# Reviewing side-chain changes in a nanobody against acyl carrier protein

A serine in an Asp-Ser-Leu motif, the usual attachment point for an acyl carrier protein's phosphopantetheine arm, marks the site considered here. The target is an acyl carrier protein from the Terrabacteria group, and the binder is a nanobody (VHH). Every structure and effect below is predicted, and nothing rests on a binding measurement.

Target sequence: MEIENTIKKIMVAYLLPGAQADRIGLDDSLRHVHGLDSLGVVELRVQCEDLFGIRISDRDFLSENFASVRTVAALVRRLLHEAA

Starting nanobody: EVQLLESGGGLVQPGGSLRLSCAASGFTISNYNMYWVRQAPGKGPEWVSTIRGNNGYTYYADSVKGRFTISRDNSKNTLYLQMNSLRAEDTAVYYCAKRDDEPPHEGEFYRGQGTLVTVSS

Modelled complex:
């Protein structure tokens, strides 16, 4: 849950002003529930790179990996494991 | 005062090339992730490309990969987008953008007025 909570904090701080992190569901569609456009998703990508110390290449920057907090967290976990 | 001034747009035939420029003032371009975003008529903004401030890594949308190249000249504080093999679907207003990091607009993207690219035979 640490990774998921960090992603929610990124969303509140940078993407969704006025939102509360504990109100963001893990399976909420980032696009349809939270209204992230393509630039918002790119900002989530770069903030995740900085905070988790990972590289999210264009190959990994797929709609399926950025569908929800849960799928972004799974991507982050995979990339952290591969970097180790 | 932060300013972003895009230029280099114009009318070009399919298969042609254009180089867009974004002159930045009021901040040092290399300290920020810089973005190209485009907006076609009647559509929402579409991310095109990013260059990371801290390491210079470049990222591209699938629709432009292999055809567009983002770059910067830090001595001129200027961002570029080299667009090759242009297609009709590339027709849009192109904006350079950065993330606003100062109150009250933290988290918002600051962008210029844009430059129009029209690809038509």
């Amino acid at each position: 849950m640490e990774i998921e909570n960090t992603i929610k904090k990124i969303m509140v701080a940078y993407l969704l002003p006025g939102a509360q992190a504990d109100r963001i569901g893990l399976d909420d569609s980032l696009r349809h529930v939270h209204g992230l456009d393509s630039l918002g998703v790119v900002e989530l990508r770069v903030q995740c790179e900085d905070l988790f110390g990972i590289r999210i290449s264009d190959r990994d920057f797929l709609s399926e990996n950025f569908a929800s907090v849960r799928t972004v967290a799974a991507l982050v976990r995979r990339l952290l494991h591969e970097a180790a | 005062e932060v300013q972003l001034l895009e230029s280099g747009g114009g009318l070009v035939q399919p298969g042609g090339s254009l180089r867009l420029s974004c002159a930045a003032s009021g901040f040092t371009i290399s300290n920020y992730n810089m973005y190209w975003v485009r907006q076609a008529p009647g559509k929402g903004p579409e991310w095109v490309s990013t260059i990371r401030g801290n390491n210079g890594y470049t990222y591209y949308a699938d629709s432009v990969k292999g055809r567009f190249t983002i770059s910067r000249d830090n001595s001129k504080n200027t961002l570029y987008l080299q667009m090759n093999s242009l297609r009709a679907e590339d027709t849009a207003v192109y904006y350079c953008a950065k993330r606003d990091d100062e109150p009250p607009h933290e988290g918002e993207f600051y962008r210029g007025q844009g430059t129009l690219v029209t690809v038509s035979s």

Residues are numbered sequentially along each chain, not by an antibody scheme. In the starting model, the binder's framework residue W47 covers that serine, S38, along with target L39, V42 and F61. The binder's CDR1 and CDR3 meet the same helix around L39 and E43, while CDR2 reaches its far end and the following loop. Each design is compared with the template, meaning the best design up to that point.

## Y59→T

When Y59→T is introduced in CDR2, the predicted complex is much weaker. The binder's tyrosine lies against target R45, E49 and R55 and hydrogen bonds to E49 and R55. With threonine, the nanobody cannot be placed reliably on the target. Threonine keeps a hydroxyl, but is probably too short to reach those partners or cover their long side chains.

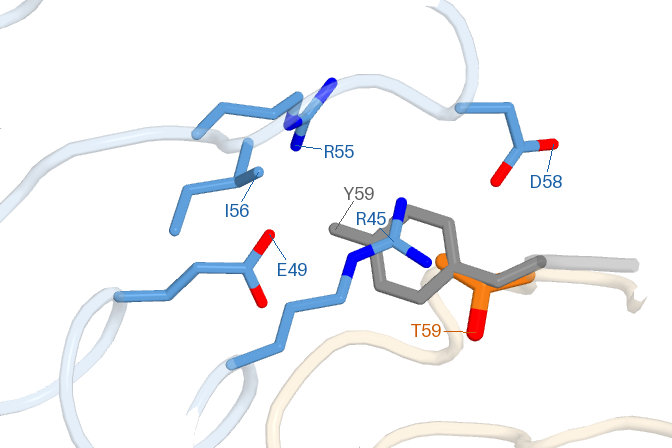
Y59→T beside target R45, E49, R55, I56 and D58, with the old side chain in gray, the new one in orange and target residues in blue. Throughout, dashed lines are the polar contacts of just the one model drawn; the text follows the consensus of the predictions, so the two can differ.

## R99→V

R99→V in CDR3 is likely to be highly detrimental to binding relative to the template. The arginine forms a salt bridge with target E43, rests against target Y14 and hydrogen bonds to the Y14 backbone. The valine design has no dependable bound model. A small, branched hydrocarbon offers neither charge nor a side-chain hydrogen bond donor, which plausibly accounts for the loss.

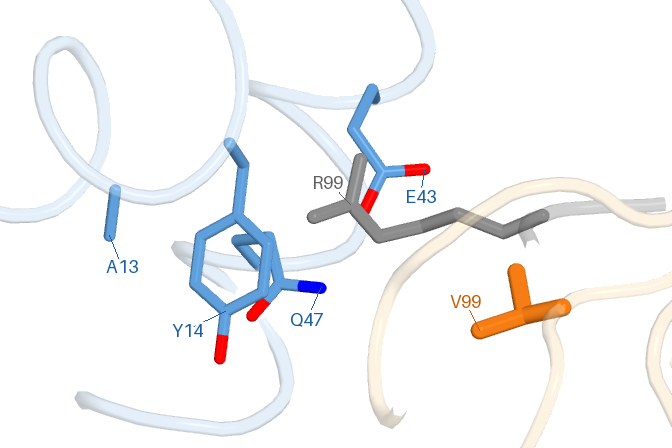
R99→V with target A13, Y14, E43 and Q47.

## Y57→N

If Y57→N is made in CDR2, binding is likely to be far poorer. The binder's ring sits against target R55, whereas the asparagine design settles into no convincing arrangement. An aromatic face is a good partner for arginine, and a short amide presumably supplies too little surface to replace it.

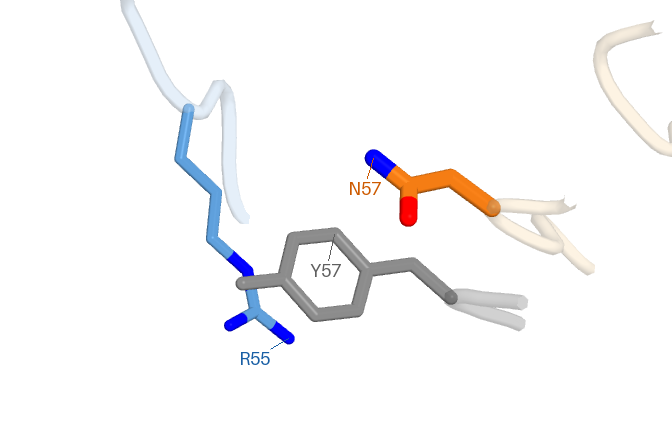
Y57→N next to target R55.

## Y59→E

With Y59→E, the modelled complex is much weaker than the template's. The tyrosine's contacts with target R45, E49 and R55 give way to an uncertain docking. Glutamate could in principle pair with either arginine, but it would also sit near the acidic E49. Taken with the threonine result, this suggests that the mixed-charge patch suits a large, neutral ring with a polar tip.

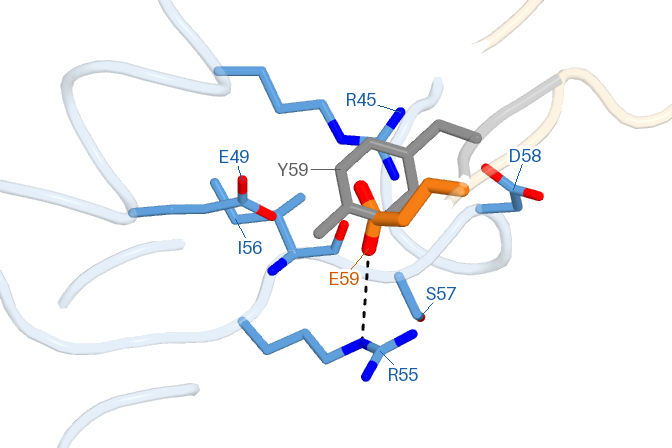
Y59→E among target R45, E49, R55, I56, S57 and D58.

## R99→Y

R99→Y is expected to harm binding severely. Tyrosine is large and can donate a hydrogen bond, but it cannot reproduce the arginine's salt bridge with target E43, and the model is too uncertain to show whether it meets target Y14. Since valine fares similarly, the position appears to need positive charge on a long, flexible chain more than it needs bulk.

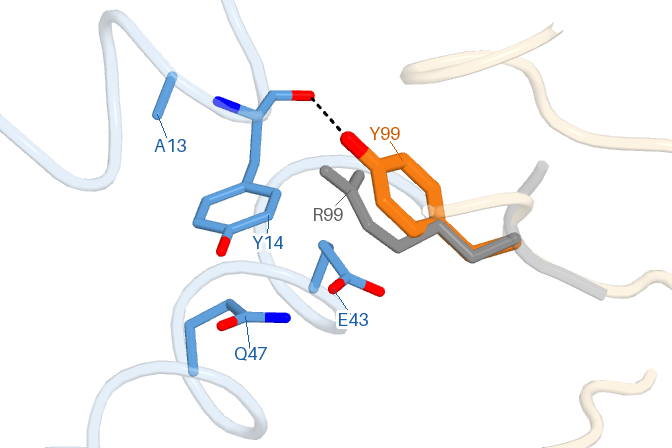
R99→Y with target A13, Y14, E43 and Q47.

## F109→K

If F109→K is made in CDR3, binding is likely to be poorer. The phenylalanine lies over target L39 and E43, and no trustworthy placement emerges with lysine. A positive charge might seem a match for E43, but the likelier reading is that nonpolar cover for L39 matters more here.

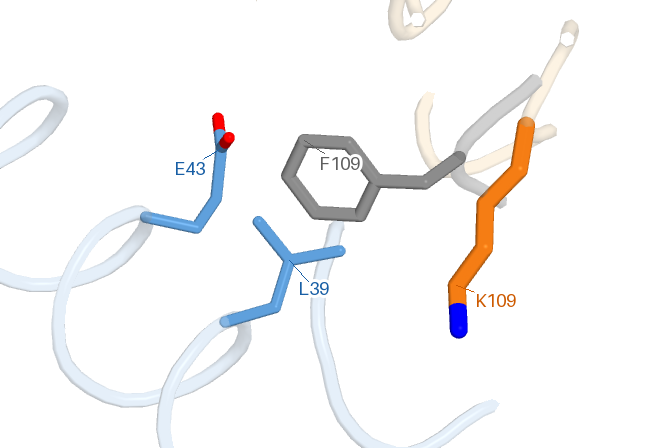
F109→K beside target L39 and E43.

## Y57→E

When Y57→E is introduced, the computed complex is weaker. The glutamate forms a salt bridge with target R55 in place of the ring's packing, and elsewhere binder R52 loses its contact with target V46. The new charge pair apparently does not repay these losses, perhaps because surface charges are already well served by water. The starting nanobody remains the template.

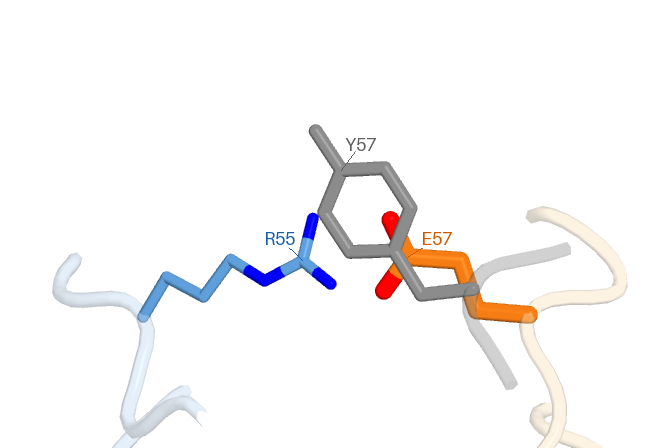
Y57→E next to target R55.

## E106→S

E106→S in CDR3 is likely to benefit binding relative to the template. Neither the glutamate nor the serine holds a lasting contact with the target, so contacts do not explain the gain. One possibility is that shedding a negative charge eases the approach to a largely acidic site. The template now carries S106.

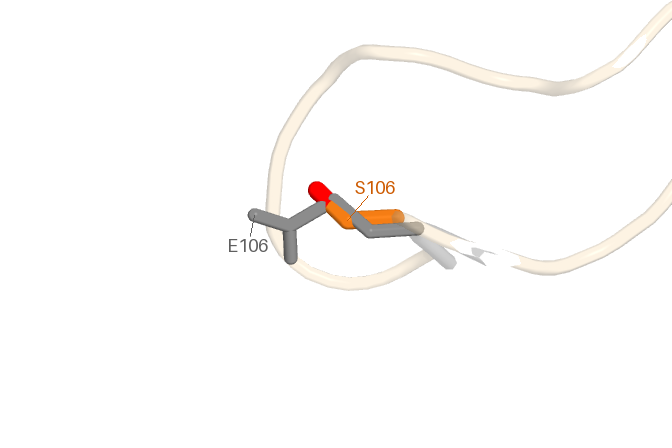
E106→S, with no target residue near enough to be drawn.

## G53→P

If G53→P is made in CDR2, binding is predicted to be better. Position 53 has no persistent target contact before or after, and binder F109 even loses its packing against target E43. The contacts therefore offer no explanation, though proline may stiffen the loop beside binder R52, which forms salt bridges with target E49 and D50. P53 joins S106 in the template.

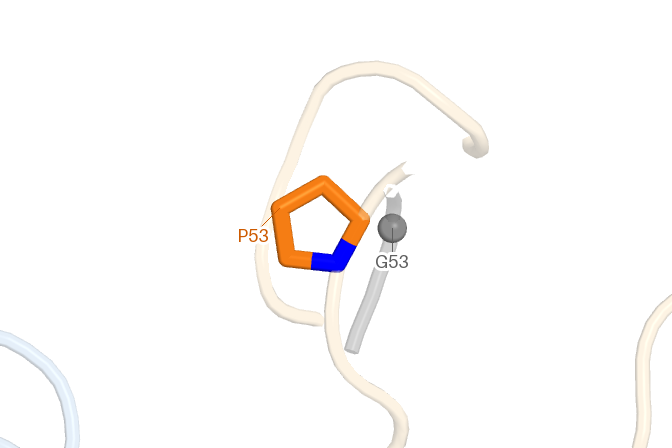
G53→P, with no target residue within drawing range.

## Y35→T

Introducing Y35→T in CDR1 gives a weaker predicted complex. The tyrosine fits against target L39 and V42 and hydrogen bonds to E43, while threonine only grazes L39. This face of the helix puts nonpolar side chains next to a carboxylate, and tyrosine seems to have the length and chemistry to serve both.

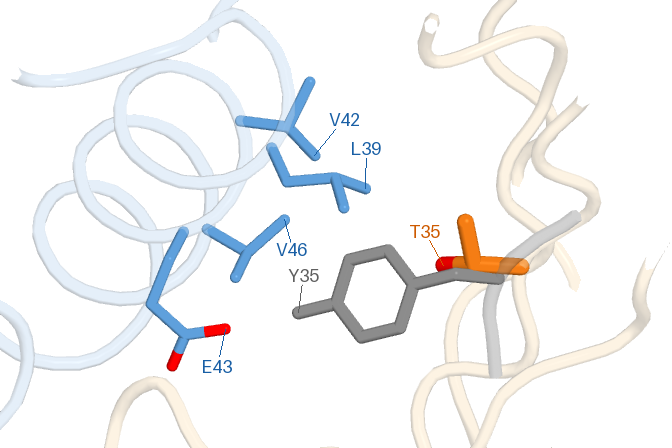
Y35→T facing target L39, V42, E43 and V46.

## E102→L

E102→L in CDR3 is likely to be neutral for binding. Neither side chain engages the target consistently. This change also removes a negative charge, so its lack of effect cautions against reading E106→S as a simple matter of net charge. The template keeps E102.

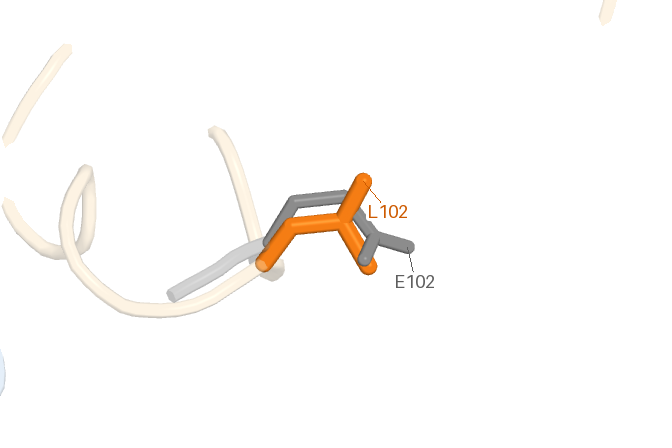
E102→L, with no target residue close enough to show.

## G107→D

If G107→D is made in CDR3, binding is likely to be comparable. The glycine brushes target Y14, whereas the aspartate rests against P17 in the adjoining target loop. A carboxylate has little to gain from a proline ring, which may be why the fuller contact brings no clear advantage. The change is not carried forward.

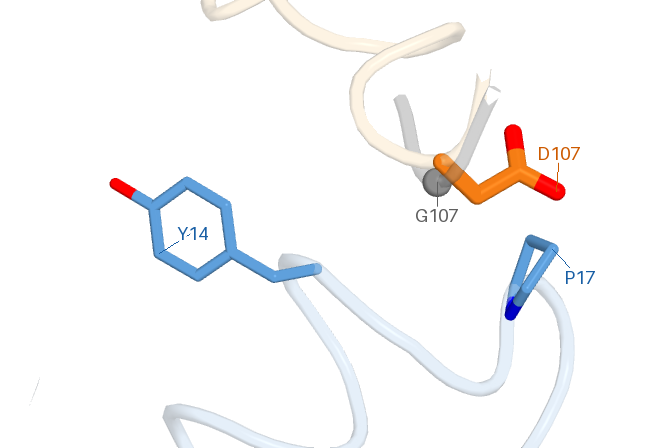
G107→D near target Y14 and P17.

## Y57→N with P53 and S106

When Y57→N is introduced into the template carrying P53 and S106, the modelled complex is weaker. The tyrosine's close fit against target R55 shrinks to a marginal touch. The penalty is smaller than in the starting nanobody but points the same way, supporting the idea that asparagine cannot cover the arginine.

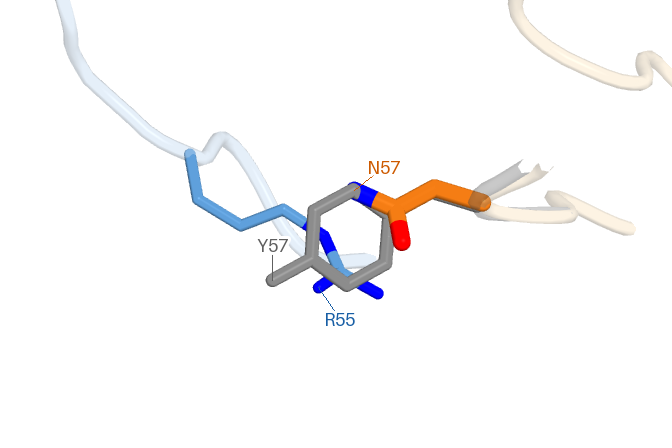
Y57→N in the P53 and S106 background, next to target R55.

## Y32→D

Y32→D in CDR1 is expected to be beneficial for binding. Neither residue stays in contact with the target, but binder F109 regains its packing against target E43. An indirect adjustment of the loops could be responsible, although the contacts do not establish this. The gain comes with an added negative charge, which again argues against a net-charge rule. The template now holds D32, P53 and S106.

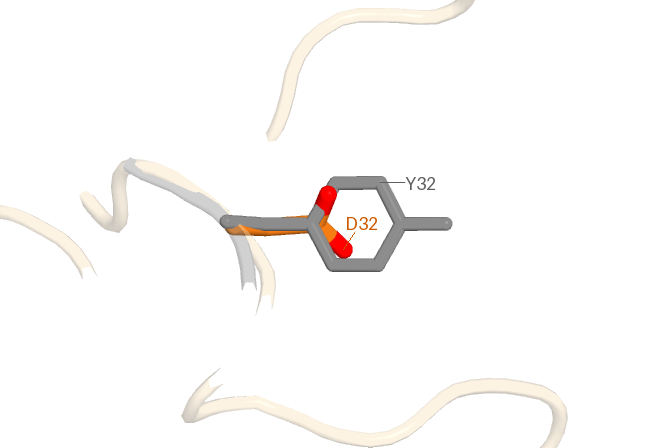
Y32→D, with no target residue near enough to appear.

## N33→S

If N33→S is made in CDR1, binding is likely to be far poorer. In the template, the asparagine sits snugly against target V46, which the shorter serine scarcely reaches. That loss looks modest for so large an effect, so the amide may also help to shape the binder's loops.

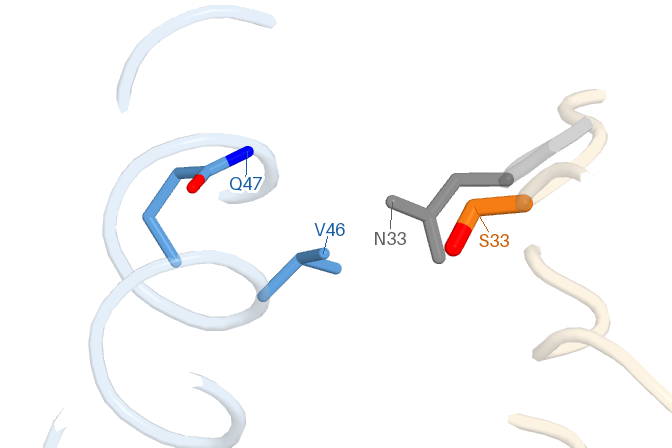
N33→S beside target V46 and Q47.

## Y57→A

With Y57→A, the predicted complex is weaker. Alanine keeps only a glancing contact with target R55, where tyrosine lies firmly against it. Amide, acid and methyl replacements all fall short at this position, which points to the ring as the useful feature. The template retains Y57.

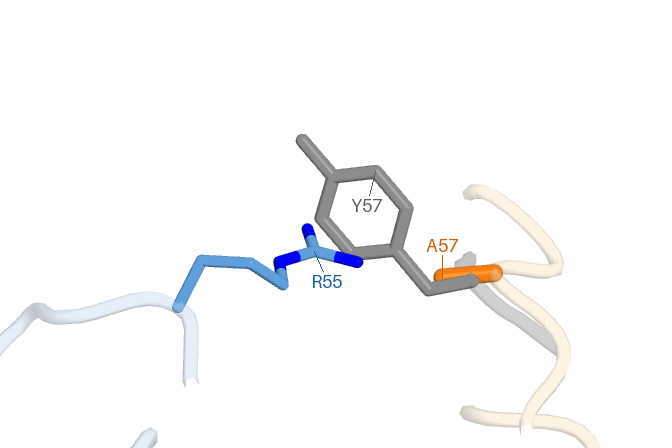
Y57→A next to target R55.

## Y32→D, G53→P and E106→S together

The best design overall carries these three changes. It is predicted to bind far better than the starting nanobody, and its interface is modelled with confidence.

Final nanobody: EVQLLESGGGLVQPGGSLRLSCAASGFTISNDNMYWVRQAPGKGPEWVSTIRPNNGYTYYADSVKGRFTISRDNSKNTLYLQMNSLRAEDTAVYYCAKRDDEPPHSGEFYRGQGTLVTVSS

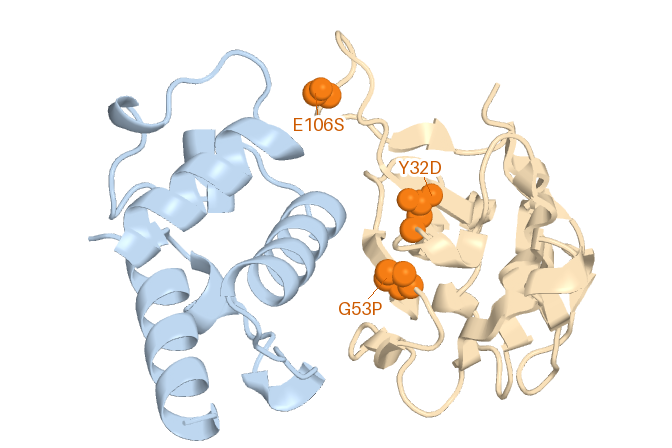
The whole final complex, with the target in pale blue, the binder in pale orange and the side chains from Y32→D, G53→P and E106→S as orange spheres.

## What this target wants from a binder

The predictions favor aromatic cover for the target helix that runs on from S38. Binder Y35 supplies a ring for target L39 and V42 and a hydrogen bond for E43, and binder F109 adds a nonpolar face over L39 and E43. They also favor arginine at binder position 99, pairing with target E43 beside Y14, and asparagine at position 33 against target V46.

Around the helix's charged end and the following loop, the models prefer tyrosines. Binder Y57 covers target R55, while binder Y59 in the final complex lies against target R45, E49 and D58 and hydrogen bonds to E49. Other binder contacts persist but are untested by any change: V37 and W47 at the S38 and L39 patch, R52 with V46, E49 and D50, and K65 and the Y60 backbone with D58.

The predictions disfavor exchanging the tested interface rings for small or charged side chains, even where a salt bridge results, as well as removing the charge at binder position 99 or shortening N33. They favor keeping these contacts and exploring loop positions with no steady hold on the target. Such changes do not always help, but D32, P53 and S106 are all of this kind.